# Side-chain changes in a minibinder against DNA polymerase III subunit epsilon

The target was DNA polymerase III subunit epsilon from Bacteroidota.

Target sequence: MNFTAIDFETATGYHPCSVGIVTVQNGVIIDEFVSLIKPPNNEYNPFTIRVHGIYPKDTINAKSFFQVYPEIEKRLKNRVVVAHNESFDRNVLMKTMLLHGLNYEDLNIAAKWECTVKIYKAKGFKPTKLSDCCRQMNIQLNHHEALSDARACAKLYMLK

Starting binder sequence: SEEEEAERANEKLKKEVIEWIKEQIVRIKDLIKQIISDLKRDGYVTEETYKKIQLVGIITEFVISLSIAIENGENLIPVFDH

A model of the two together, with the target as the first chain:
């Protein structure tokens, strides 16, 4: 199996404040990437902070999405992309790329990504939140940490 | 039941989000006043004024998105906890 798993944490709206990316080649994790991202105007809403624990003070000096994007592009381009609830992370990526004048089609990836929520629902899992799937599959998770979430997603996809 | 607990949590979150939206509307009004004042002072859009305009855009975009979700009776928990 050759694919890339990705997870975003958002500050407010679709604007990411963290990204985790796990690259799998021949069924083996060969690379892991994580970065904080400074959202536009370093703006947060309190409800996302409550979920992921990333605060404005954590990202005040972080790279912008545009500055992180080369690391994202090289790991996603021409790859099968996987996410847990893929429509969420795909919307984050597409809208944020559009905001920064970046062309999503240049990534040459599928219009719909591989979705571990859909895969595990089809296997009869209920509920299918990341933490629930990981518990049932005995995968260790530090939930709402982008790299840990991306790694868990990669493991779920390999075990499908 | 877990379904009843989830509904109660969603209703509590909805109430908090509505109060937060009201606060953001006040914040938007204040930012617009500041932008008008800056423009009268400077006669053009400085980088600092542009950031205020940008911030109005960011806040408004999300307030509209949340308002639509609430009007449609959507579950708000997944909006923040994916």

All structures and binding effects described here were predicted by computation, and none was measured.

## The second helix and the C-terminal loop

The first mutant carried Phe62→Leu in the binder's second helix, where the phenylalanine had rested against target Gly13 and Asn45. It was predicted to perform far worse than the starting design, which remained the reference, meaning the best design so far and the basis for the next change. No reliable bound arrangement emerged. Leucine is also hydrophobic, so that property alone appeared insufficient here.

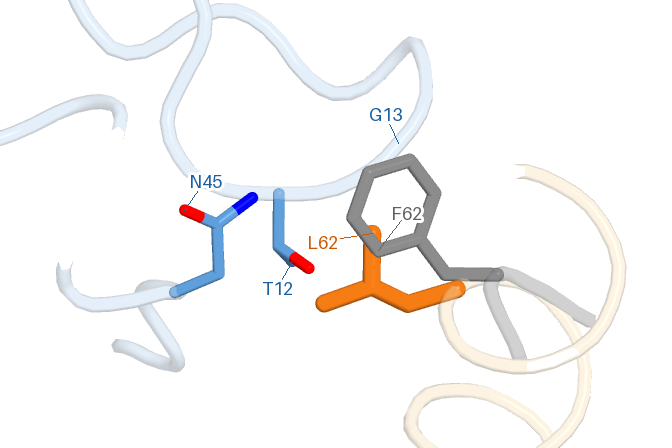
Binder Phe62→Leu, with the old side chain in gray, the new one in orange, and target Thr12, Gly13 and Asn45 in blue. Throughout, dashed lines are the polar contacts of just the one model drawn; the text goes by what most predictions agree on, which may be fewer bonds.

In the same helix, Leu55→Lys replaced a side chain that had lain against target Asn41 and Glu43. According to the prediction, this made the binder much worse at holding the target. The mutant could not be placed with confidence. Although a positive charge near Glu43 might have seemed attractive, it apparently could not substitute for the leucine's fit.

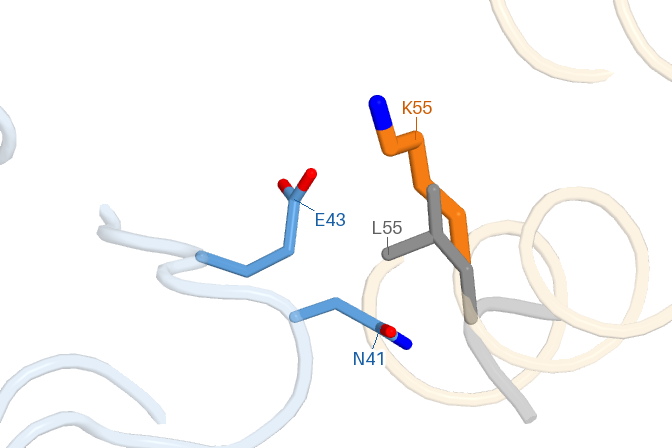
Binder Leu55→Lys beside target Asn41 and Glu43.

Phe80→Val removed a ring in the binder's C-terminal loop that had contacted target Phe47. With this change, the modelled complex seemed far more loosely bound. Its geometry was too uncertain to assign new contacts, but valine was probably too short to replace the packing between aromatic rings.

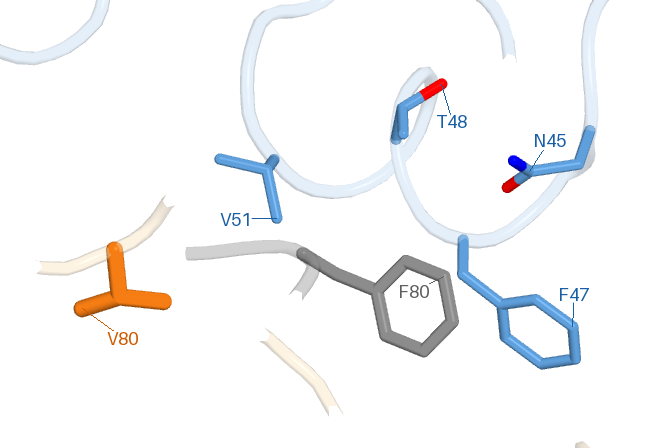
Binder Phe80→Val laid onto the reference pose, with target Asn45, Phe47, Thr48 and Val51.

Phe62→His put a polar ring where the binder's phenylalanine had met target Gly13 and Asn45. The change was roughly neutral for predicted affinity and was not kept. The histidine lay against target Thr12, Gly13 and Asn45, hydrogen bonding to Thr12, Asn45 and the Gly13 backbone. Elsewhere, binder Asp81 lost its hydrogen bond to target His144. That loss, or the cost of stripping water from polar groups, may have offset the new bonds.

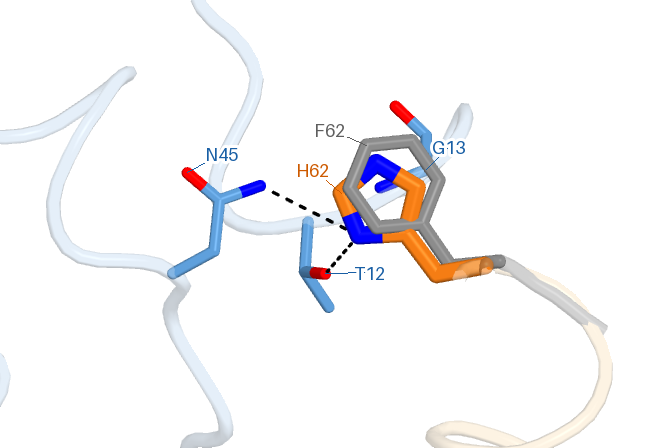
Binder Phe62→His among target Thr12, Gly13 and Asn45.

## The first helix, opposite target Glu43 and Phe47

Arg27→Gly removed a side chain in the binder's first helix that had formed a salt bridge with target Glu43. Against the target, this mutant was computed to perform far worse than the reference. It had no dependable binding mode. Losing the charge pair was a likely cause, and glycine's flexibility may also have weakened the helix.

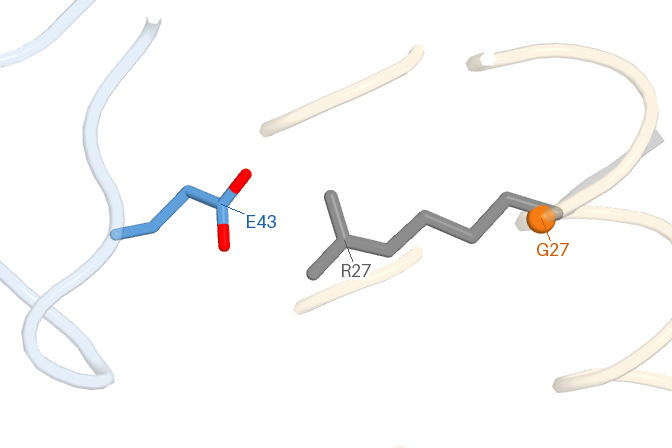
Binder Arg27→Gly superimposed on the reference pose, with target Glu43.

Arg27→Pro exchanged the same binder arginine, the partner of target Glu43, for a cyclic residue. The prediction left the binder much less able to hold the target, with no trustworthy complex. Proline offers no charge, and it lacks the backbone hydrogen needed within a helix. Because both glycine and proline disfavor helices, these mutants could not separate the value of the salt bridge from that of the fold.

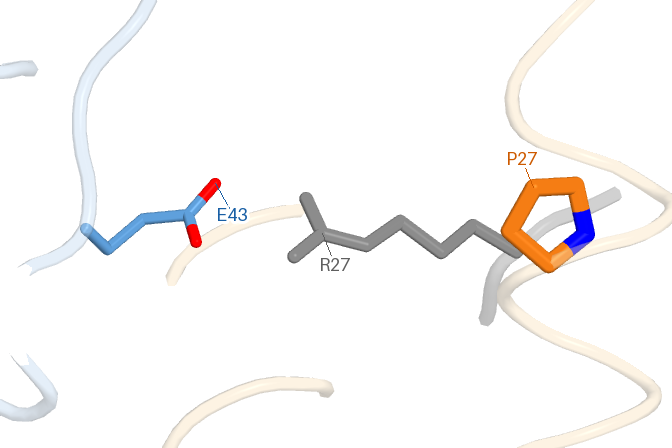
Binder Arg27→Pro superimposed on the reference pose, with target Glu43.

Leu13→His altered a binder residue that had leaned on target Phe47. With histidine there, the predicted complex looked much more loosely bound, and the binder's position was uncertain. A polar ring was probably a poor replacement for leucine against a nonpolar phenyl group.

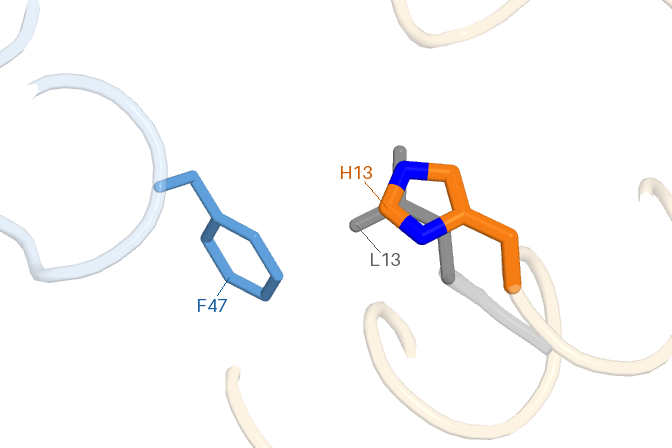
Binder Leu13→His next to target Phe47.

## The second helix, along target Thr12–His15 and Pro40–Asn45

Gln54→Glu turned an amide into a carboxylate at a binder position that had only grazed target Asn41. The change enhanced predicted affinity, and this mutant became the reference. Binder Glu54 formed a hydrogen bond with target Asn41, while binder Phe62 lost contact with target Asn45. A carboxylate is a strong acceptor for an asparagine amide, which plausibly explained the gain from a side chain of nearly unchanged size.

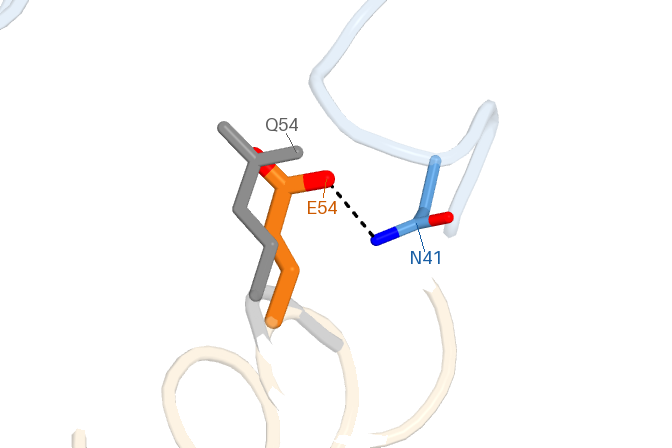
Binder Gln54→Glu next to target Asn41.

On this background, Phe62→Ile replaced a binder ring that now rested only on target Gly13. The mutant was expected to perform far worse than the reference. No convincing bound structure was obtained, so contacts could not explain the result. As with leucine, a nonpolar side chain of this size may have fitted the site poorly.

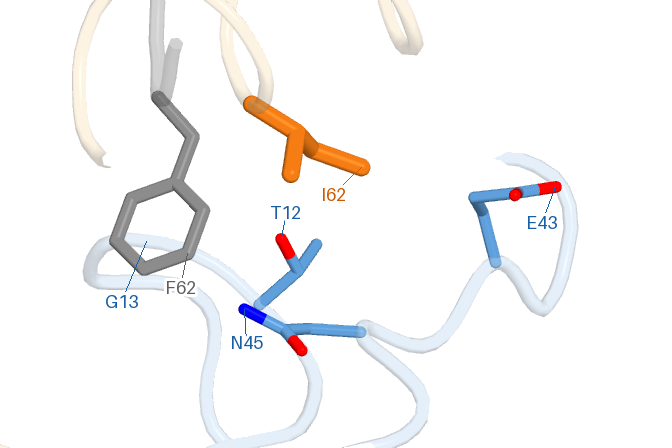
Binder Phe62→Ile with target Thr12, Gly13, Glu43 and Asn45.

Leu55→Ile moved the branch point of a binder side chain that touched target Glu43 in the reference. According to the calculation, the binder became far worse at holding the target, and its placement was unresolved. The two isomers share their size and nonpolar character. Taken with the lysine mutant, this suggested that leucine's particular shape mattered, perhaps along with its preference for helices.

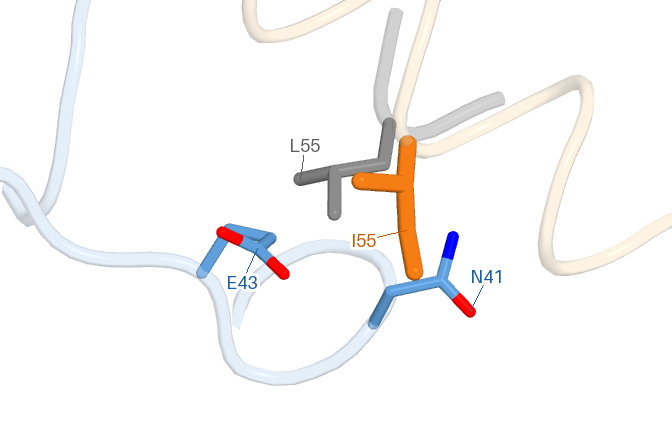
Binder Leu55→Ile beside target Asn41 and Glu43.

Phe62→Val put a small branched side chain where the binder's ring had met target Gly13. With valine, the modelled complex seemed more tightly bound, and the change joined Glu54 in the reference. Binder Val62 nestled against target Thr12 instead. Its compactness may have allowed a fit unavailable to leucine and isoleucine. Size alone was not the rule, however, since phenylalanine and histidine had been tolerated, possibly because their rings are flat.

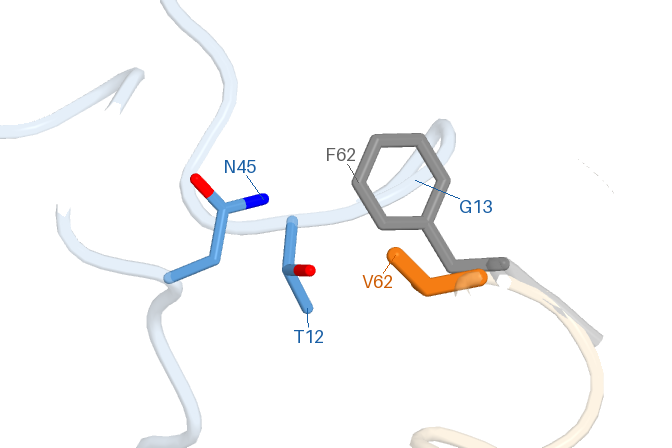
Binder Phe62→Val among target Thr12, Gly13 and Asn45.

Ile58→Lys introduced a charge where the binder's isoleucine had sat against target Pro40 and Glu43. The change sharply reduced predicted affinity and left no credible bound orientation. Nonpolar contact with the proline ring was probably worth more than any attraction between lysine and the nearby glutamate.

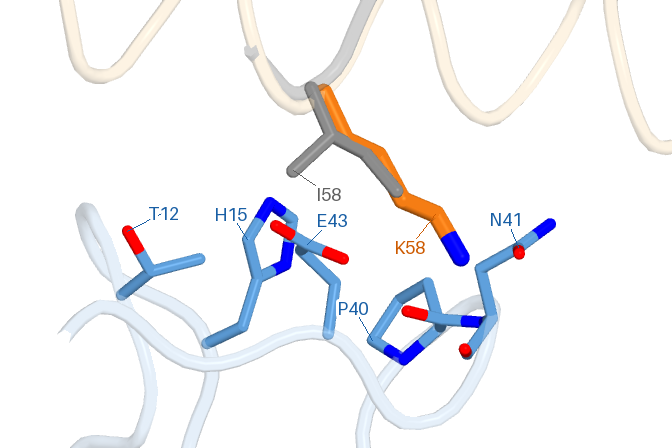
Binder Ile58→Lys laid onto the reference pose, with target Thr12, His15, Pro40, Asn41 and Glu43.

Glu61→Gln neutralized a binder residue that had hydrogen bonded to target His15 at the start but now lay against target Tyr14. The mutant was predicted to perform on par with the reference and was not carried forward. Glutamine kept the Tyr14 contact, suggesting that the negative charge contributed little.

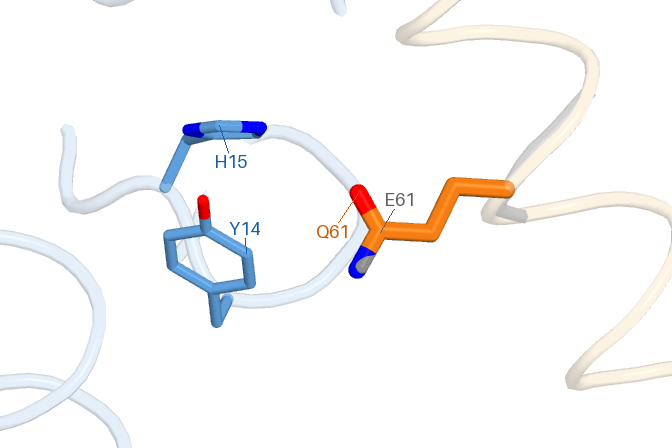
Binder Glu61→Gln beside target Tyr14 and His15.

## Around the target's aromatic side chains

His82→Trp enlarged the binder's C-terminal residue, which had contacted target Phe88. By the prediction, this made the binder worse at holding the target. The tryptophan reached target Asn85 as well as Phe88. Meanwhile, target Asn41 gained contact with binder Ile58 but lost its hydrogen bond to binder Glu54 and its contact with binder Leu55. The bulkier ring may have shifted the binder at the expense of the second helix.

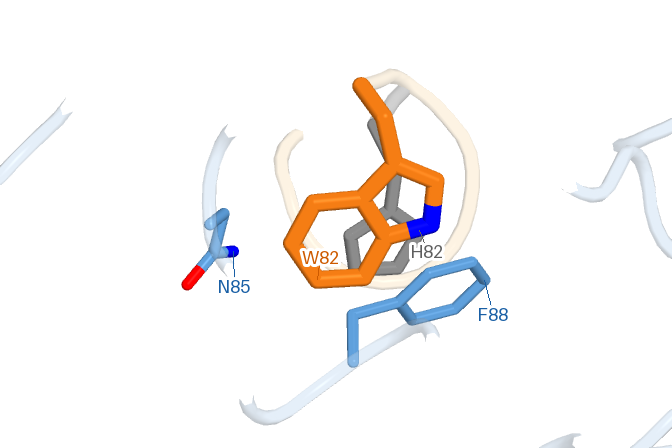
Binder His82→Trp with target Asn85 and Phe88.

His82→Leu swapped the same binder ring, the neighbor of target Phe88, for an aliphatic side chain. With leucine, the computed complex appeared more loosely bound. The Phe88 contact survived, but binder Asp81 no longer touched target Val51. Both replacements for histidine had thus preserved the local contact while disturbing others, suggesting that histidine better suited the way the binder sat as a whole.

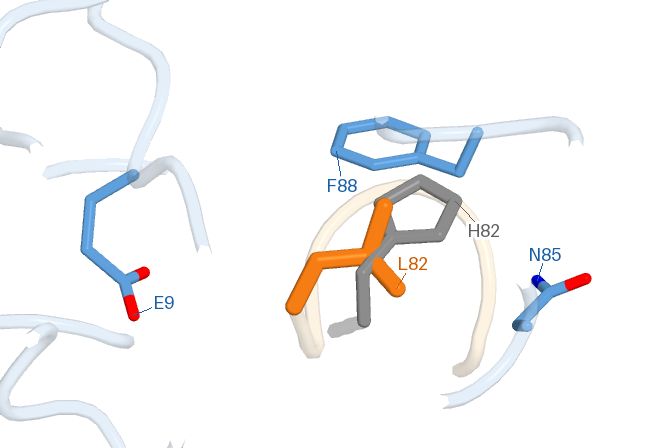
Binder His82→Leu with target Glu9, Asn85 and Phe88.

Trp20→Leu changed a residue in the binder's first helix whose indole had spread across target Asn45, Pro46 and Phe47. The change greatly lowered expected affinity, and no well-defined complex resulted. Leucine most likely lacked the broad, flat surface needed to cover this stretch of the target.

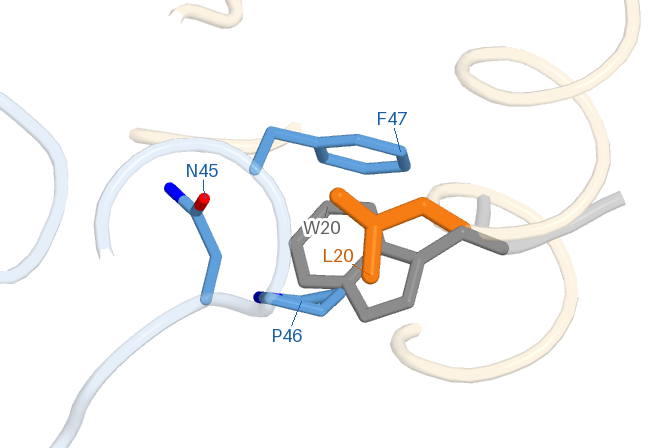
Binder Trp20→Leu superimposed on the reference pose, with target Asn45, Pro46 and Phe47.

Phe80→Ala left a methyl group where the binder's loop had presented a ring to target Phe47. In the prediction, this mutant performed far worse than the reference. Alanine made no persistent target contact. Binder Glu54 also lost its hydrogen bond to target Asn41, and binder Glu61 and Asp81 parted from target Tyr14 and Val51, respectively. Together with the valine mutant at this position, these scattered losses suggested that Phe80 helped to seat the whole binder.

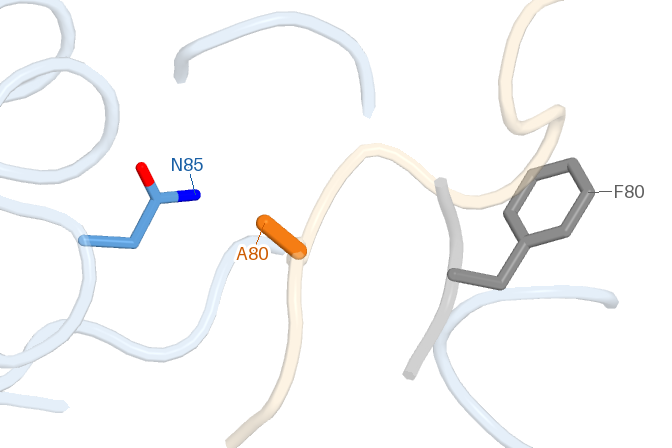
Binder Phe80→Ala, with the reference binder laid onto the mutant's pose and target Asn85 drawn.

Glu61→Arg reversed the charge of the binder residue lying against target Tyr14. According to the prediction, the binder was about as good at holding the target as before, and the reference was retained. Arginine found no steady partner on the target. Since glutamine had also made little difference, neither the charge nor the Tyr14 contact seemed essential.

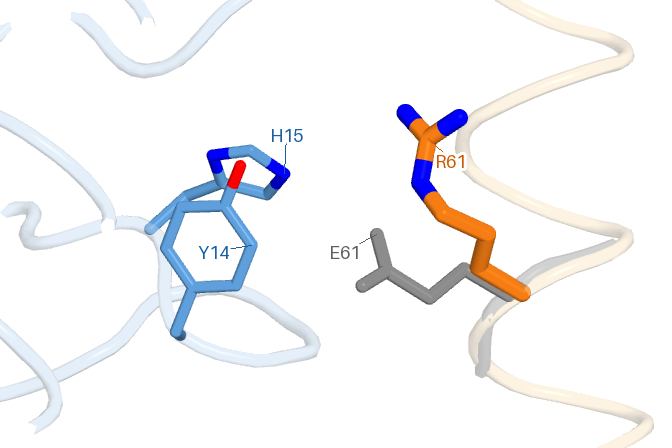
Binder Glu61→Arg beside target Tyr14 and His15.

## The interface as a whole

The best design carried Gln54→Glu and Phe62→Val. It was predicted to bind far better than the starting design, and its interface was modelled with confidence.

Final binder sequence: SEEEEAERANEKLKKEVIEWIKEQIVRIKDLIKQIISDLKRDGYVTEETYKKIELVGIITEVVISLSIAIENGENLIPVFDH

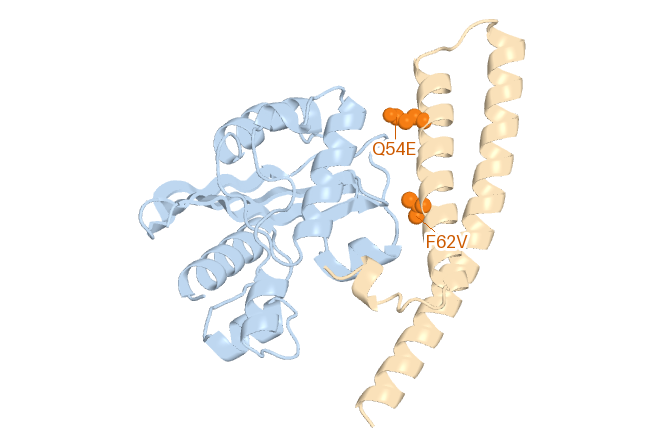
The whole final complex, with the target in pale blue, the binder in pale orange, and the changed binder side chains Glu54 and Val62 as orange spheres.

The predictions favored a binder that surrounded target Phe47 with nonpolar surface. Binder Leu13, Val17, Trp20 and Phe80 gathered there, joined by Glu16, which also formed a salt bridge with target Arg50. Large aromatic side chains were preferred at binder positions 20 and 80, and leucine over histidine at 13. Positions 16 and 17 were never varied, so their importance could only be inferred from contacts.

Along target Pro40, Asn41 and Glu43, the predictions favored binder Arg27 as a salt-bridge partner, Glu54 as a hydrogen-bond acceptor, and Leu55 and Ile58 for close nonpolar packing. Near target Thr12, a compact valine did best at binder position 62. Binder His82 was preferred to tryptophan or leucine against target Phe88, whereas binder position 61 accepted negative, neutral and positive side chains about equally.

The binder changes to avoid, by these predictions, were shrinking the aromatic residues at 20 and 80, adding polarity at 13, putting glycine or proline at 27, and placing lysine at 55 or 58, even with a target glutamate nearby. Isoleucine at 55 and leucine or isoleucine at 62 were also strongly disfavored, so this target appeared to select for the exact shape of a nonpolar side chain as well as its chemistry.